A nanobody against an anti-sigma-factor antagonist from Methylovorus

The surface covered by the starting nanobody was mostly helical, with hydrophobic side chains in the middle and polar ones around the rim. It belongs to an anti-sigma-factor antagonist from Methylovorus, and the sequence used may be just one domain of that protein. Every structure and outcome here was computed, with prediction taking the place of any assay.

Target sequence: MTITVNINGAMGHVVIEGEMTIFEAAEYHAALLPPVTQCHTLELDLTNVTEIDTSGLQLLVSAKLRSQQTGSTLSITGHSETVQQVLDATDLAGFFGDQVVLTASE

Starting nanobody: QVQLQESGGGLVQPGGSLRLSCAASGDISNLLFMGWYRQSPGKQRELVATIDNLGGPNHVYSVKGRFTISRENAKNAWYLQMNSLKPEDTGVYYCHAKLLFSPSSWGQGTQVTVSS

Numbering is sequential along each chain, without an antibody numbering scheme. In the starting model, the binder's CDR1 and CDR2 lay along the target helix carrying Gln58, Val61, Ser62, Leu65 and Gln69, while CDR3 reached across to the target's Thr90 and Leu92. Each variant was made from the best design so far, the parent sequence, and compared with it.

The binder bearing P103Y, in CDR3, was predicted to fall far short of the parent sequence. Pro103 had only grazed the target's Asp91, and with tyrosine there the complex could not be placed with confidence. So slight a contact does not explain the loss. Proline restricts the backbone, and it may have been holding the loop in shape.

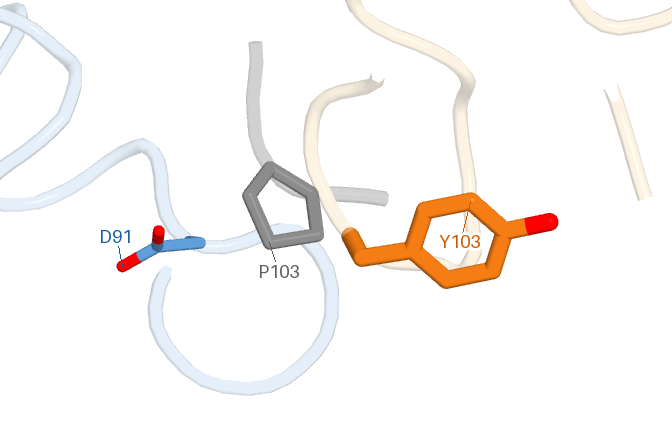
P103Y beside the target's Asp91, with the old side chain gray, the new one orange and target residues blue. Throughout, dashed lines are the polar contacts of just the one model drawn; a bond that most other predictions lack is treated as absent in the text.

For S102Q, next door in CDR3, the prediction was a neutral change. Serine had brushed the target's Thr90 and Asp91, and glutamine brushed only Asp91. Elsewhere the binder's Phe101 picked up the target's Ala89, while its Leu54 let go of the target's Ser62. A position this peripheral could apparently take a longer polar side chain, and the parent sequence was retained.

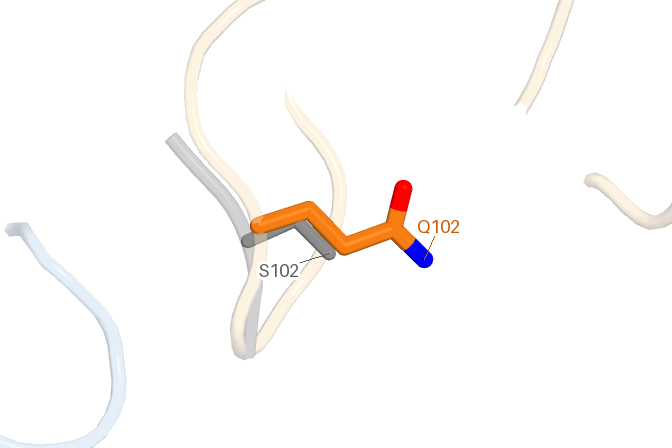
S102Q, with no target residue near enough to be drawn.

Together, L31I and F33R in CDR1 and D52F in CDR2 likely disfavored complex formation, and strongly. Leu31 had hardly touched the target's Gln58, but Phe33 had rested on its Val61, Leu65 and Phe95, and Asp52 had hydrogen bonded to its Ser62. No reliable pose emerged. Putting a charge on a hydrophobic patch and removing a hydrogen-bond acceptor are both plausible causes, though the variant could not separate them.

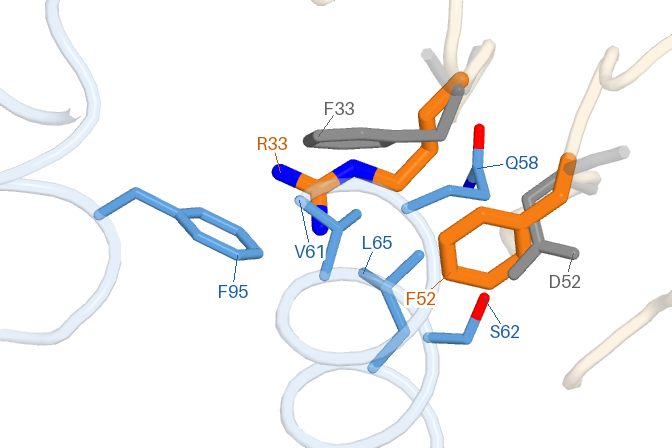
D52F and F33R laid onto the earlier pose, near the target's Gln58, Val61, Ser62, Leu65 and Phe95.

The next mutation was L32Q in CDR1, and the predicted outcome for binding was a steep decline. Leu32 had hydrogen bonded to the target's Gln58 through its backbone, which glutamine could in principle also do, yet the variant had no dependable pose. The leucine side chain therefore probably mattered, either by supporting the loop or by suiting the nonpolar surroundings of the target's Val61 and Leu92.

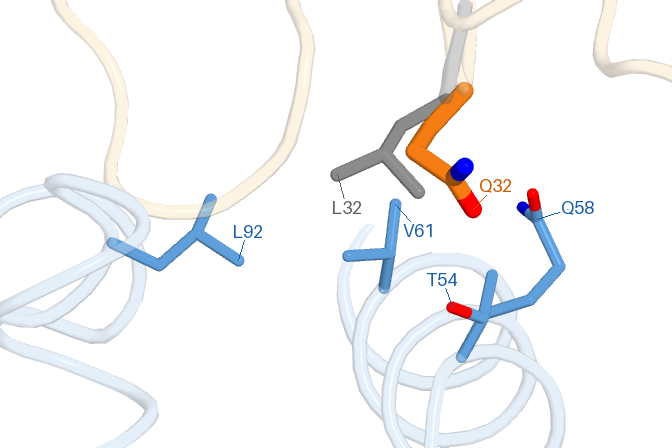
L32Q laid onto the earlier pose, among the target's Thr54, Gln58, Val61 and Leu92.

With L54V in CDR2, the binder was predicted to perform like the parent sequence. Valine lay against the target's Gln58 and Ser62 just as leucine had, and the binder's Asn58 gained a hydrogen bond to the target's Arg66. A smaller aliphatic side chain seemed sufficient in this pose, but it offered no advantage and was not kept.

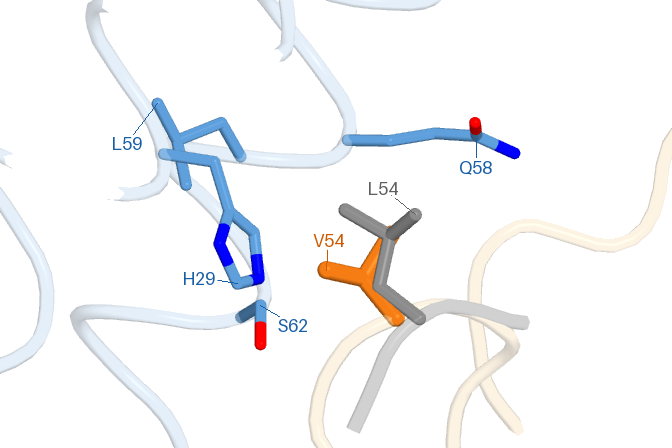
L54V with the target's His29, Gln58, Leu59 and Ser62.

For G55M, also in CDR2, the computed result was an improvement. Glycine, having no side chain, had scarcely reached the target's Arg66, whereas methionine packed against both Arg66 and Ser62. The binder's Leu54 traded the target's Gln58 for His29, and the binder's His59 gained a backbone hydrogen bond to the target's Gln69. A long, flexible, nonpolar side chain probably helped by covering surface that had been left open. This variant became the parent sequence.

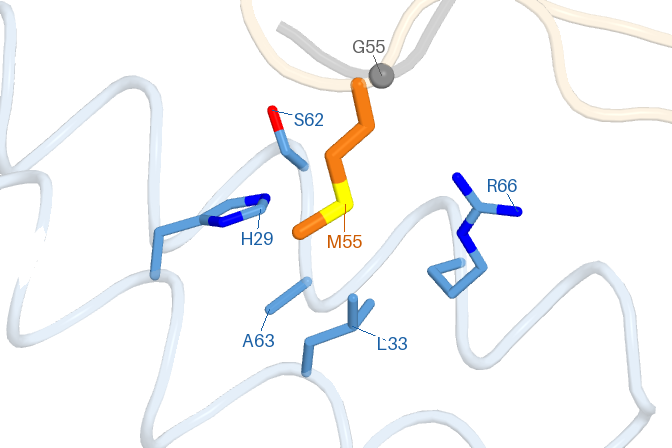
G55M with the target's His29, Leu33, Ser62, Ala63 and Arg66.

F33W, in CDR1, likely favored complex formation. Tryptophan kept the phenylalanine's contacts with the target's Val61, Leu65 and Phe95 and extended them to Leu92. The simplest reading is that this hydrophobic patch was wider than a phenyl ring, and the indole covered more of it. Trp33 joined Met55 in the parent sequence.

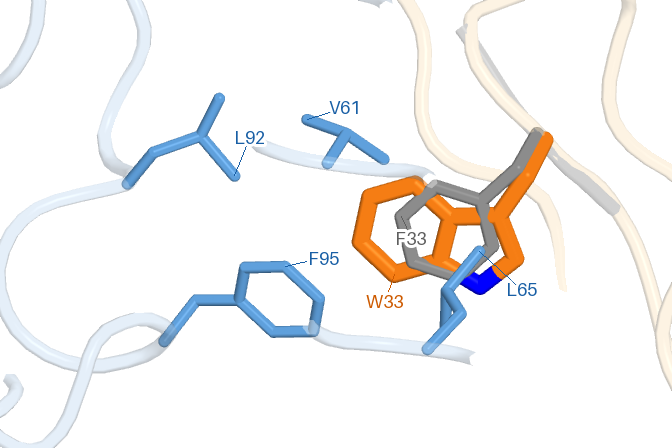
F33W against the target's Val61, Leu65, Leu92 and Phe95.

CDR2 then received N58D, and predicted binding declined. The binder's Asn58 had leaned on the target's Gln69, but aspartate found no steady partner and the pose shifted. The binder's Leu54 gained the target's Gln58 and Val61, and Met55 gained His29. Against that, Leu32 lost its backbone hydrogen bond, Trp33 lost the target's Leu92, and the framework's Leu47 lost Gln69. The two side chains are nearly the same size, so the new charge or the missing amide donor was the probable cause. Asparagine stayed.

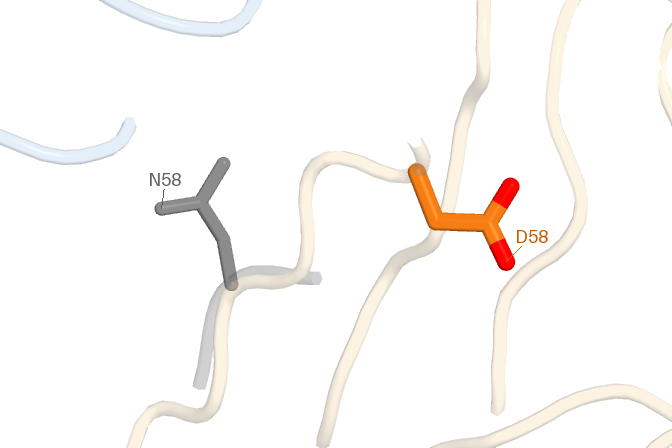
N58D, with the old binder laid onto the new pose and no target residue within drawing range.

A binder carrying P57I in CDR2, with F101Y and S102R in CDR3, was expected to do about as well as the parent sequence. Position 57 had no steady contact either way, tyrosine sat on the target's Thr90 as phenylalanine had, and arginine, like serine, only skimmed Thr90 and Asp91. The pose moved, bringing the binder's Leu54 onto the target's Gln58 and its Tyr61 onto Gln69, but drawing Asp52 and Met55 off the target's Ser62, and Met55 off Arg66. Gains and losses may have cancelled, and the set was not adopted.

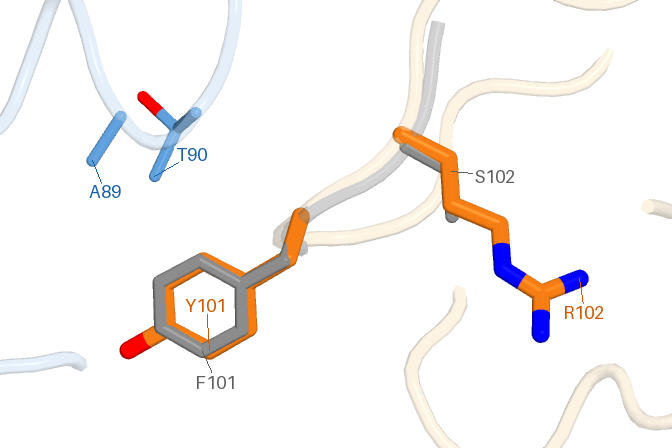
F101Y and S102R near the target's Ala89 and Thr90.

For L54D, the prediction was a large setback. The binder's Leu54 had by now settled against the target's His29, Leu59 and Ser62, and with aspartate no convincing complex formed in the model. Since valine had been tolerated earlier, the trouble was probably less the shorter side chain than the cost of stripping water from a carboxylate at a partly nonpolar site.

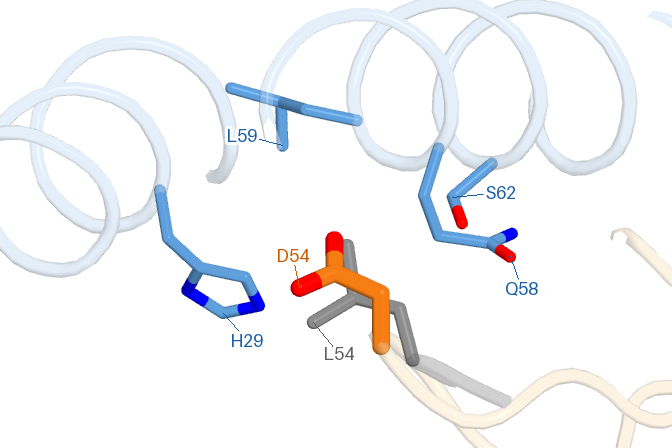
L54D with the target's His29, Gln58, Leu59 and Ser62.

F101Y on its own likely left complex formation unaffected. Tyrosine kept the CDR3 contact with the target's Thr90 and added Ala89, while the binder's Asp52 lost its packing against the target's Ser62. The ring appeared to do the work, with the hydroxyl accommodated but adding little. The parent sequence was unchanged.

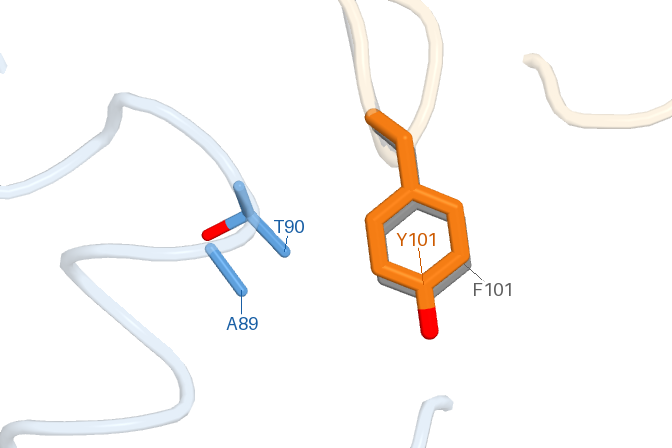
F101Y against the target's Ala89 and Thr90.

With T50S made in CDR2, the computed outcome for binding was essentially no change. Threonine had hydrogen bonded to the target's Gln69 in the parent sequence, and serine did the same. The hydroxyl survived and the methyl group seemed dispensable, but the variant did not displace its parent.

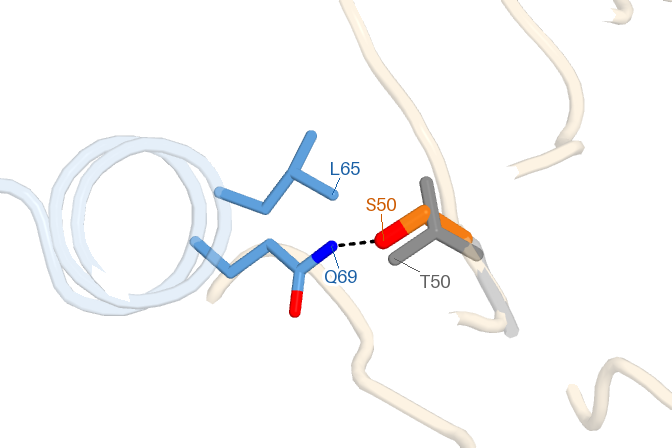
T50S beside the target's Leu65 and Gln69.

The binder bearing T50K and L54H in CDR2 and L100F in CDR3 was predicted to underperform the parent sequence badly, and its pose was uncertain. The mutations removed the hydroxyl that had bonded to the target's Gln69, the leucine on its His29, Leu59 and Ser62, and the leucine on its Thr90. Each replacement was bulkier or more polar, and any of them could have been responsible.

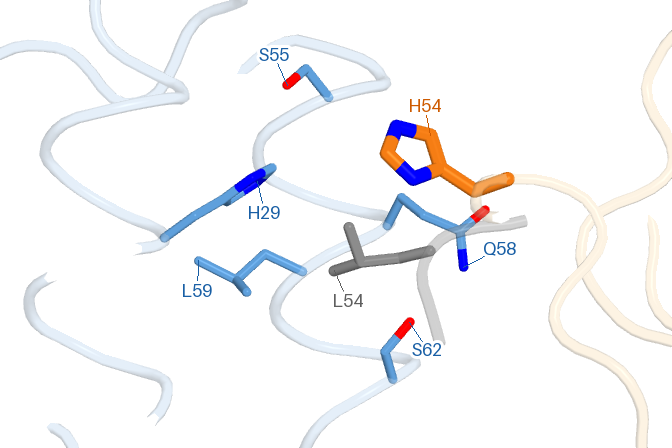
L54H laid onto the earlier pose, near the target's His29, Ser55, Gln58, Leu59 and Ser62.

For T50S, P57I and F101Y combined, the modelled result was an improvement. Ser50 gave up the threonine's hydrogen bond to the target's Gln69 and only grazed Leu65, Ile57 had no more steady contact than proline, and Tyr101 stayed on the target's Thr90. The pose shifted, however. The binder's Asp52 gained a hydrogen bond to the target's Gln58, Leu54 packed on that same glutamine, and Met55 reached Ala25. Asp52 and Leu54 stopped packing on the target's Ser62, and Leu47 left Gln69.

T50S and F101Y had each been neutral alone, and P57I had appeared only in a neutral combination, so no single mutation can take the credit. Together they may have let CDR2 seat differently. All three entered the parent sequence.

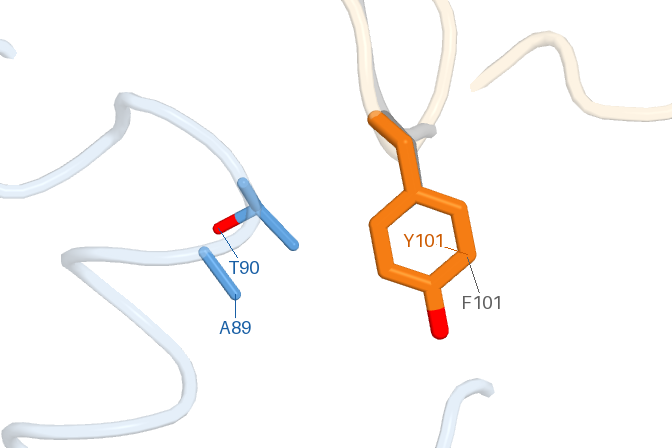
F101Y in the combined variant, beside the target's Ala89 and Thr90.

W33I, in CDR1, likely disfavored complex formation by a wide margin. Isoleucine still touched the target's Val61, Leu65 and Phe95 but no longer reached Leu92. The binder's Leu32 moved onto the target's Leu92 and Gln58, and Asn53 made a backbone hydrogen bond to Gln58. However, Leu32 and Asp52 lost their own hydrogen bonds to that glutamine, and Leu54 lost the target's His29. Hydrophobicity alone seemed insufficient at position 33, where a broad ring may also have set the spacing for the neighbouring contacts.

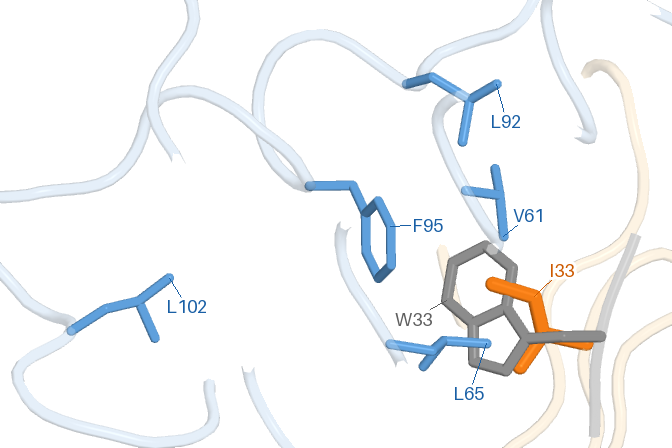
W33I with the target's Val61, Leu65, Leu92, Phe95 and Leu102.

L32Q in CDR1 was then combined with Y101D and P103L in CDR3, and predicted binding dropped sharply, leaving no trustworthy pose. In the parent sequence, Leu32 had made its backbone bond to the target's Gln58, Tyr101 had covered Thr90, and Pro103 had just brushed Asp91. L32Q had been very damaging alone in the starting design and could account for this result, so little can be concluded about the other two.

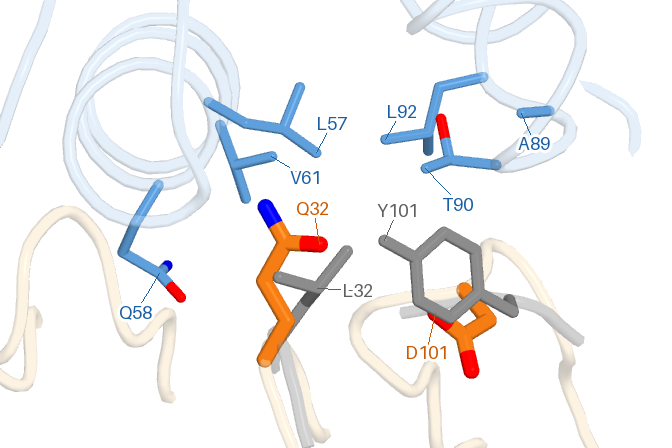
L32Q and Y101D laid onto the earlier pose, near the target's Gln58, Val61, Ala89, Thr90 and Leu92.

With M55K in CDR2, the binder was predicted to do worse than the parent sequence. Methionine had packed on the target's Ala25, Ala26 and His29, whereas lysine made a backbone hydrogen bond to Gln58 instead. The binder's Leu32 and Asp52 lost their bonds to that glutamine, and Asp52 also left the target's Leu65. Lysine has comparable reach, so its charged tip probably suited the alanine-lined surface poorly. Methionine was retained.

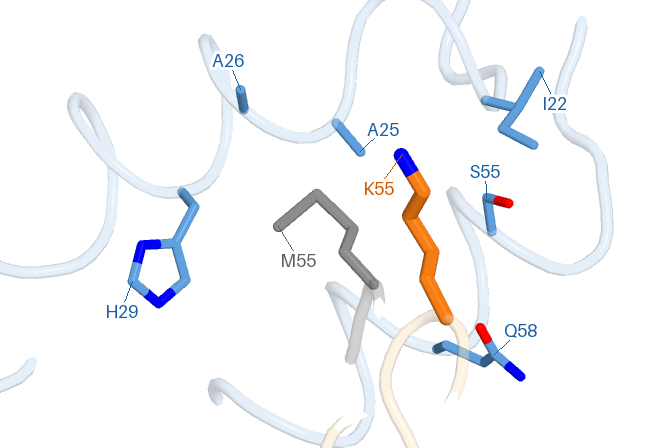
M55K among the target's Ile22, Ala25, Ala26, His29, Ser55 and Gln58.

For N53Q and L54H in CDR2 with L100A in CDR3, the prediction was a severe setback, with no credible placement of the binder. Asn53 had been only a marginal neighbour of the target's Gln58, but Leu54 had packed on His29, Gln58 and Leu59, and Leu100 on Thr90. Both variants containing L54H fared very poorly, which fits a preference for aliphatic residues there. Both also changed Leu100, however, so the cause remained open.

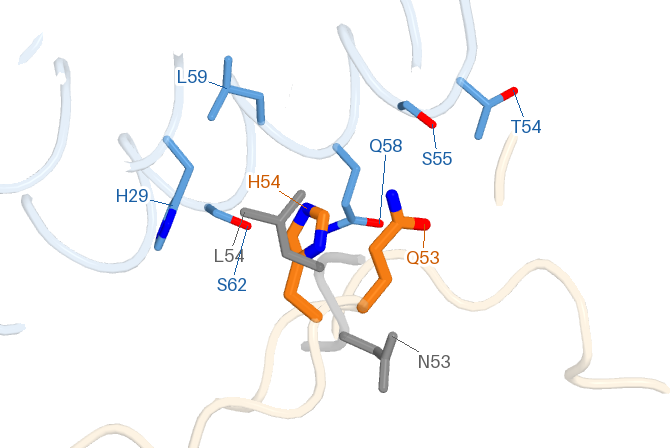
L54H and N53Q laid onto the earlier pose, near the target's His29, Thr54, Gln58, Leu59 and Ser62.

The best design overall carried F33W, T50S, G55M, P57I and F101Y. It was predicted to bind far better than the starting nanobody, and its interface was modelled with confidence.

Final nanobody: QVQLQESGGGLVQPGGSLRLSCAASGDISNLLWMGWYRQSPGKQRELVASIDNLMGINHVYSVKGRFTISRENAKNAWYLQMNSLKPEDTGVYYCHAKLLYSPSSWGQGTQVTVSS

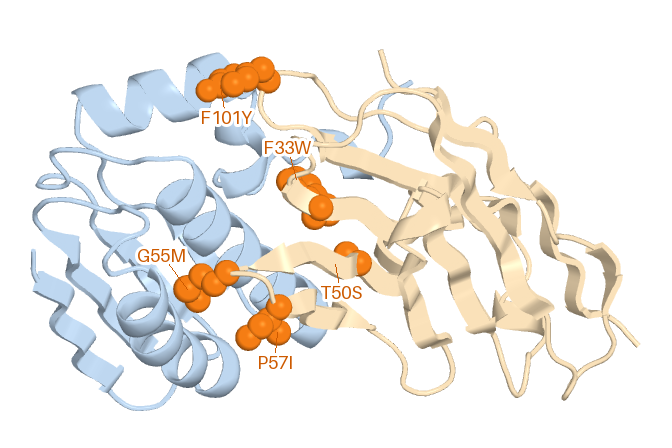
The whole final complex, with the target pale blue, the binder pale orange and the side chains that differ from the start as orange spheres.

On this target, the predictions favor a large aromatic at binder position 33, with tryptophan the best of those tried, spanning the target's Val61, Leu65, Leu92 and Phe95. They favor an aliphatic residue at binder position 54, against the target's His29, Gln58 and Leu59, and a long nonpolar one such as methionine at 55, over Ala25, Ala26 and His29. Around this packing, the binder's Leu32 backbone bonded to the target's Gln58, and Asp52 to its Gln58 and Ser62. In CDR3, Lys98 bonded to the backbone of the target's Thr90 and lay on Leu92, while Leu100 and either phenylalanine or tyrosine at 101 covered Thr90. The framework added Leu47, Tyr61 and the binder's own Ser62 along the target's Leu65 to Gln69 stretch. Of these, positions 52 and 100 were never changed alone, and Lys98 and the framework residues were never changed at all.

There appeared to be latitude for serine or threonine at binder position 50 and for longer polar residues at 102. The predictions argue against trading the ring at 33 for a smaller aliphatic, putting aspartate at 54 or 58, or placing lysine at 55. They also argue against glutamine at 32 and tyrosine at 103, where the original side chains seemed to matter more than their direct contacts suggested.